Antibody substitutions against a DUF4279 domain-containing protein

The site on this DUF4279 domain-containing protein from Oxalobacteraceae mixes acidic and basic side chains with a few nonpolar ones, spread over helices and loops. Covering such a surface strips water from charged groups, so a binder has to offer them new partners while also fitting its shape. The binder here is an antibody Fv. All structures and binding effects described are computed predictions, and none has been measured.

Target sequence: MNIATLKVYGDEAAVADVRDGLPSEPESDWKKGDTSPTGRTRLDHGFYATLGTDPDPDALMRKVRAYLHECQARGISFDVAPIQAELRVAFSPAAPNQGASTLDFTLADLSLLLEMGIALSISS

Starting design: VH: QVQLQQSGPRLVRPSQTLSLTCAISGDSDSNTLSLWSWIRQSPSRGLEWLGRTAFYPDLPDDYAVSVKSRITVNPDTSRNQFTLQLNSVTPEDTALYYCARATAPRKGSAPVIEYWGQGTLVTVSS VL: QSALTQPASVSGSPGQSITISCTGTSSGSWMMKRVSWYQQHPDKAPKVLLYEVSKRPSGVSSRFSGSKSGNTASLTISGLQAEDQADYHCSSFDRDRGLVFGGGTKLTVL

Numbering runs sequentially along each chain and follows no antibody scheme. In the starting model, the heavy chain lies mainly against the target helix bearing H69, E70, Q72 and A73, while the light chain covers target D17 through L22 and R74. Each mutant is made from, and compared with, the best design so far.

For binding to the target, light-chain S54T is predicted to be neutral. This CDR-L2 position makes no lasting contact as either serine or threonine, so the added methyl group probably has nothing to act on. Serine stays.

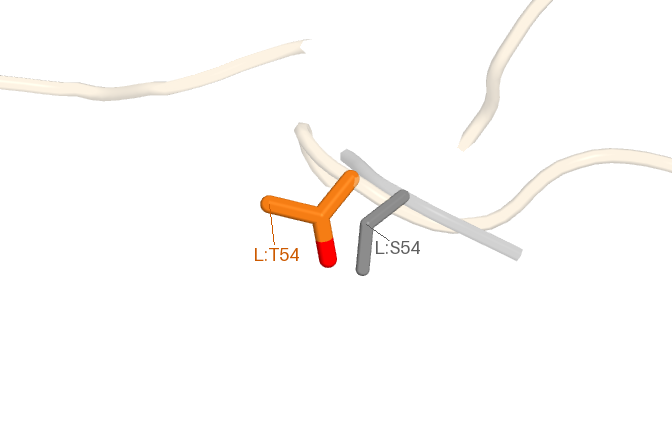
Light-chain S54T, with the old side chain in gray and the new in orange; target residues, blue in close-ups, are too distant to appear here. Only one of the repeated predictions is pictured each time, with dashes for its possible hydrogen bonds; some don't hold up in repeat predictions, and the text doesn't count them.

The light-chain R95Y mutant reduces predicted binding. In CDR-L3, arginine hydrogen-bonds to the backbone of target L22, though it also sits near the like charge of target R74. Tyrosine removes that repulsion, yet the complex can no longer be modelled reliably. Arginine's flexible reach and hydrogen bonding may be worth more than its charge costs, and it is retained.

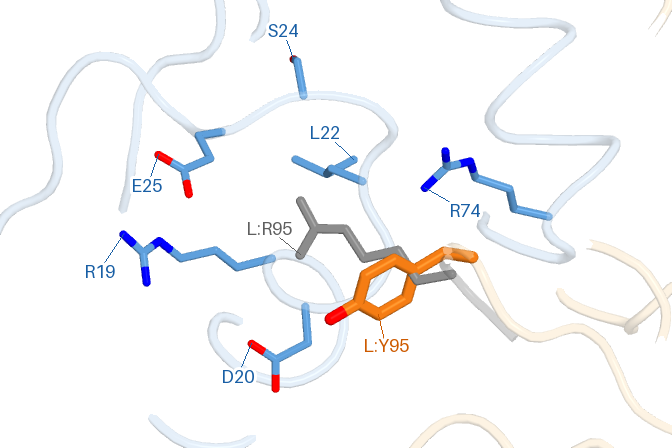
Light-chain R95Y with target R19, D20, L22, S24, E25 and R74.

Heavy-chain E114D seems binding-neutral in the model. The substitution shortens an acidic CDR-H3 side chain by one methylene, and neither version steadily engages the target. It is not carried forward.

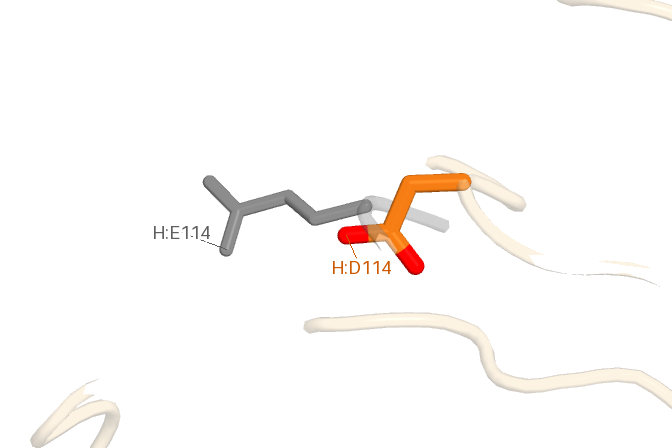
Heavy-chain E114D, with no target residue near enough to draw.

For predicted binding, heavy-chain R52N is strongly detrimental. This CDR-H2 arginine forms a salt bridge with target E70, and with asparagine no dependable pose emerges. A short, neutral amide presumably can neither reach the carboxylate nor balance its charge. Arginine stays.

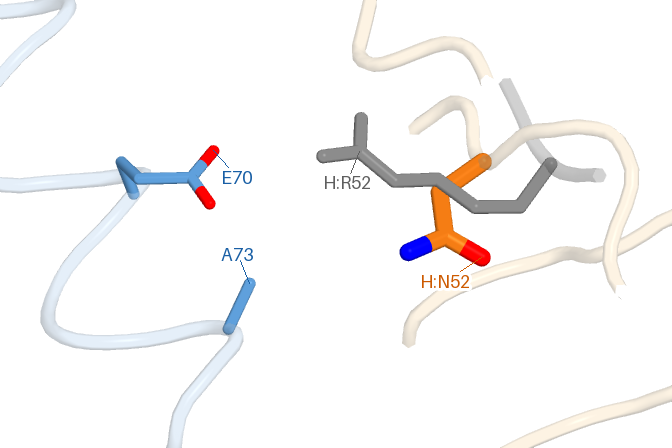
Heavy-chain R52N with target E70 and A73.

Relative to the best design so far, heavy-chain R106G does essentially nothing to computed binding. The CDR-H3 arginine rests against target Q72, L112 and E115 and hydrogen-bonds to target S111, whereas glycine only grazes target G75. Heavy-chain A104 and G108 also lose their backbone hydrogen bonds to the target. However, heavy-chain K107 gains a salt bridge with target D79, contact with S77 and a hydrogen bond to the E115 backbone, which may offset the losses. The starting design remains the reference.

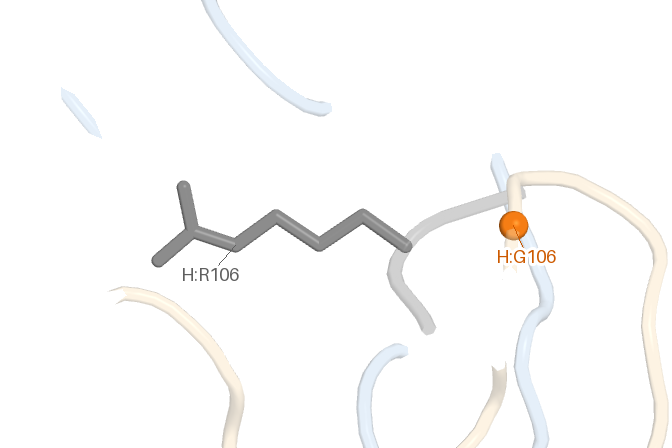
Heavy-chain R106G, with the old binder laid onto the new pose and no target residue near enough to draw.

Heavy-chain L33P seems to help modelled binding. Both leucine and proline lie against target Q72 and A73 from CDR-H1, so the contact changes are elsewhere. Heavy-chain T32 now meets target Q72 as heavy-chain A104 leaves it, heavy-chain K107 reaches target S77 and pairs with D79, and heavy-chain D62 no longer crowds the like charge of target E70. Proline restricts the backbone and may favor a slightly different seating of the antibody. The substitution is carried forward.

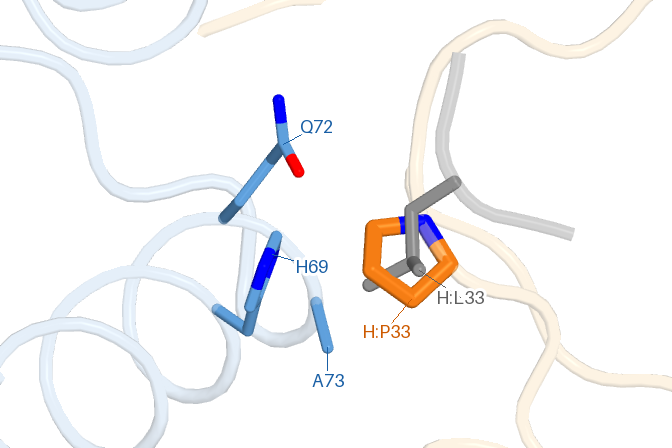
Heavy-chain L33P with target H69, Q72 and A73.

For binding to the target, heavy-chain L59Y is predicted to be detrimental. The CDR-H2 leucine sits against target H69 and E70, while tyrosine contacts target A66, Y67 and E70. Heavy-chain T32 loses target Q72, and light-chain S29 and W30 lose their backbone hydrogen bonds to target D20. The larger ring may make room for itself by shifting the rest of the interface. Leucine is kept.

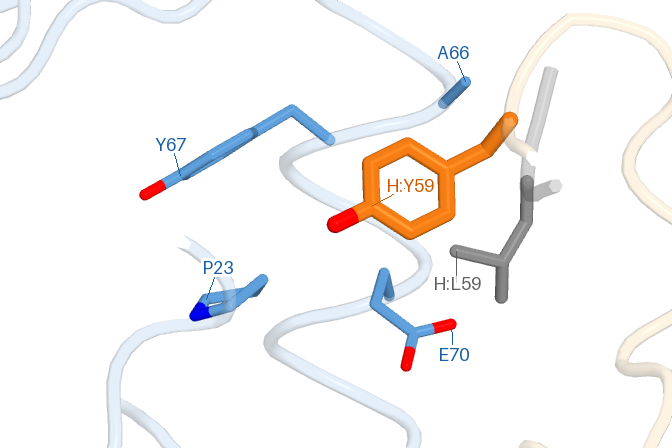
Heavy-chain L59Y, with the old binder laid onto the new pose, beside target P23, A66, Y67 and E70.

The light-chain W30H mutant lowers expected binding. The CDR-L1 tryptophan spans target D17, D20, G21 and I76. Histidine still touches target D20 and G21 and hydrogen-bonds to the D17 backbone, but no longer reaches I76. Despite some new contacts elsewhere, heavy-chain T32 and P33 come away from the target helix, and heavy-chain D62 again approaches target E70. The smaller, more polar ring is probably a poor replacement for the broad indole, so tryptophan stays.

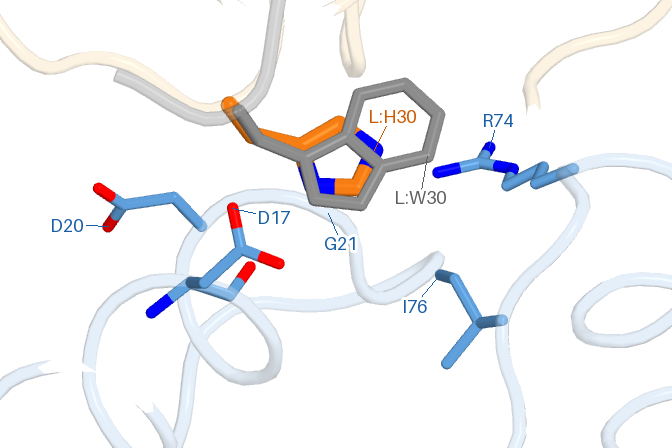
Light-chain W30H with target D17, D20, G21, R74 and I76.

Heavy-chain P111Y seems to hurt predicted binding severely. This CDR-H3 proline nestles against target R74, and the tyrosine mutant cannot be placed on the target with confidence. The position may lack room for an aromatic ring, or the loop may depend on proline's rigidity. The substitution is dropped.

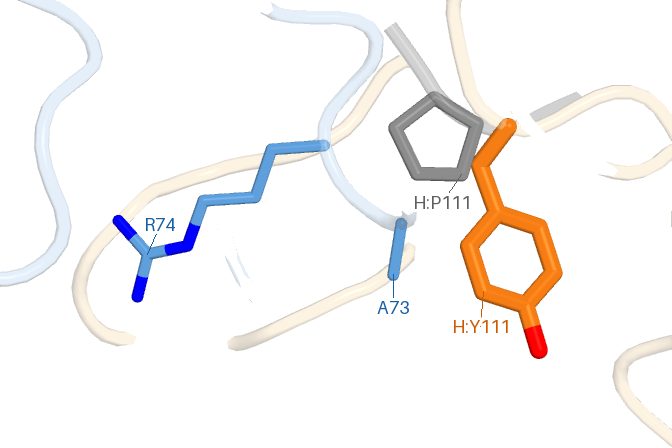
Heavy-chain P111Y with target A73 and R74.

For computed binding, heavy-chain P111F is strongly detrimental. Replacing the proline beside target R74 again leaves no trustworthy pose. Phenylalanine lacks tyrosine's hydroxyl, which suggests that the trouble lies in bulk or the loss of proline, although these mutants cannot separate the two. Proline stays.

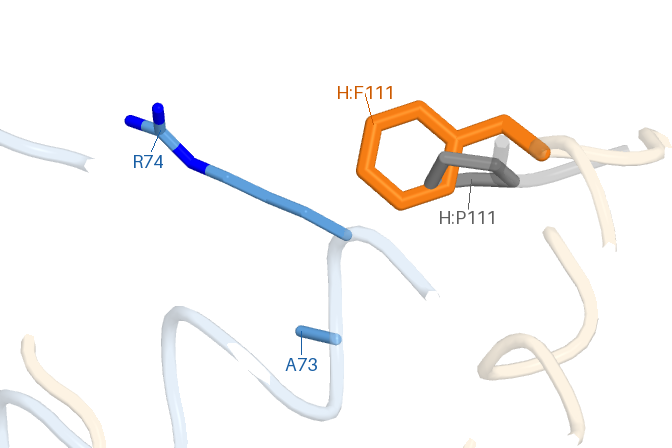
Heavy-chain P111F with target A73 and R74.

Relative to the best design so far, heavy-chain K107R reduces predicted binding. The CDR-H3 lysine forms salt bridges with both target D79 and E115. Arginine keeps the first and adds a hydrogen bond to target S77, but loses the second while still bonding to the E115 backbone. Light-chain W30 also loses its backbone hydrogen bond to target D20. Lysine's compact ammonium group may fit between the two carboxylates better than a flat guanidinium, and lysine is retained.

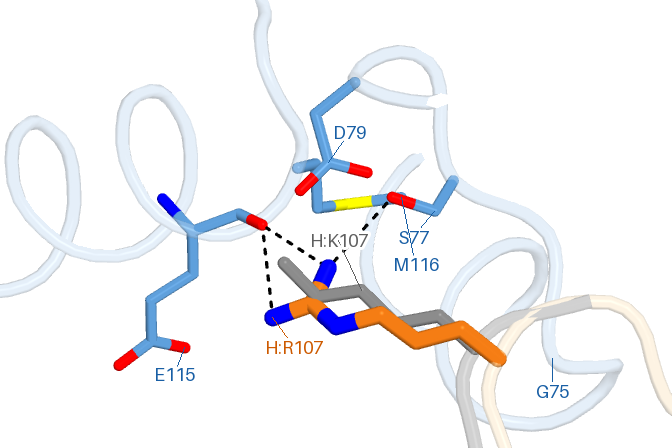
Heavy-chain K107R with target G75, S77, D79, E115 and M116.

Heavy-chain Y56L seems to help binding in the model. The CDR-H2 tyrosine leans on target H69, which leucine only brushes. Across the interface, light-chain R95 moves its hydrogen bond from the backbone of target R19 to that of S24. A smaller side chain may let the antibody settle differently, but the contacts do not clearly explain the gain. The substitution is kept alongside heavy-chain L33P.

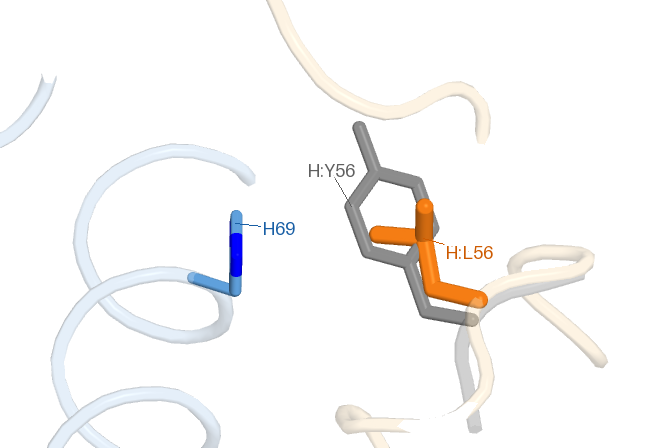
Heavy-chain Y56L with target H69.

For binding to the target, heavy-chain P111Y on this updated background is predicted to be strongly detrimental. Proline still rests against target R74, and tyrosine again yields no reliable complex. The CDR-H2 change apparently does nothing to ease this position's demands, and proline remains.

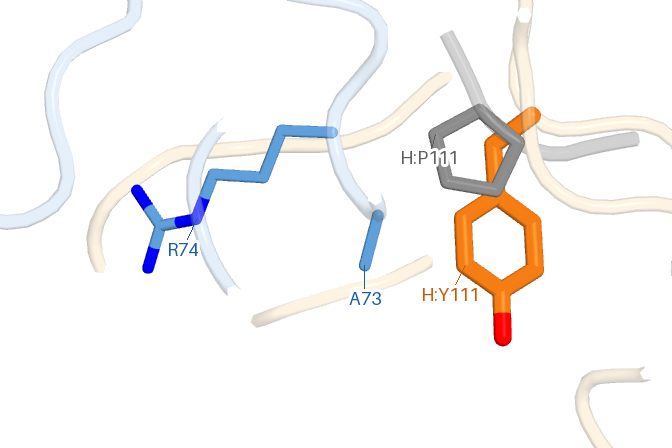
Heavy-chain P111Y beside target A73 and R74.

The heavy-chain N31T mutant improves predicted binding. Asparagine and threonine both make only glancing contact with target Q72, so the contacts do not account for the result. The β-branched threonine might influence the shape of CDR-H1. The substitution is kept.

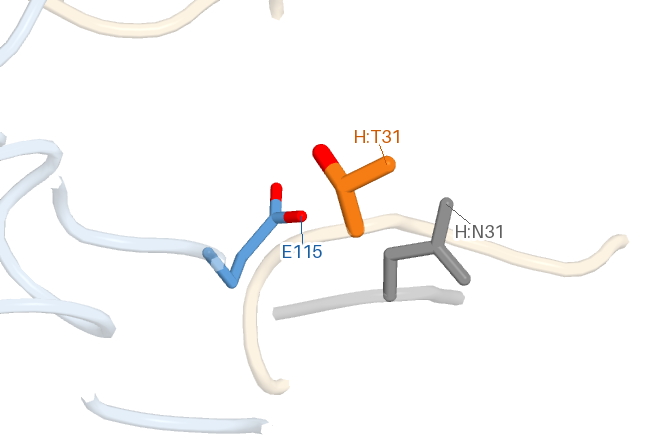
Heavy-chain N31T with target E115.

The best design overall carries heavy-chain N31T, L33P and Y56L with an unchanged light chain. Its predicted binding is far better than that of the starting design, and its interface is modelled with moderate confidence.

Final design: VH: QVQLQQSGPRLVRPSQTLSLTCAISGDSDSTTPSLWSWIRQSPSRGLEWLGRTAFLPDLPDDYAVSVKSRITVNPDTSRNQFTLQLNSVTPEDTALYYCARATAPRKGSAPVIEYWGQGTLVTVSS VL: QSALTQPASVSGSPGQSITISCTGTSSGSWMMKRVSWYQQHPDKAPKVLLYEVSKRPSGVSSRFSGSKSGNTASLTISGLQAEDQADYHCSSFDRDRGLVFGGGTKLTVL

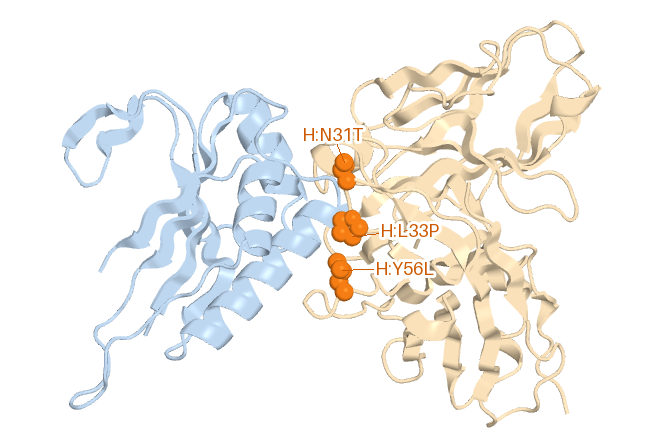
The whole final complex, with the target in pale blue, the binder in pale orange and the side chains that differ from the start as orange spheres.

Against this target, the predictions favor basic side chains that reach its carboxylates. Heavy-chain R52 pairs with target E70, heavy-chain K107 with target D79 and E115, and light-chain R95, in the final model, with target E25. Light-chain K33 and R34 pair with target D17, though neither is tested by substitution. For packing, the models favor a broad aromatic at light-chain 30, proline at heavy-chain 111 against target R74, and compact nonpolar residues along the target helix from H69 to A73: proline at heavy-chain 33 and leucine at heavy-chain 56 and 59. They also prefer threonine to asparagine at heavy-chain 31, on the rim.

The predictions argue most strongly against aromatics at heavy-chain 111 and a short neutral amide at heavy-chain 52. They also disfavor tyrosine at heavy-chain 59 or light-chain 95, histidine at light-chain 30, and arginine at heavy-chain 107, where keeping the charge alone appears not to be enough.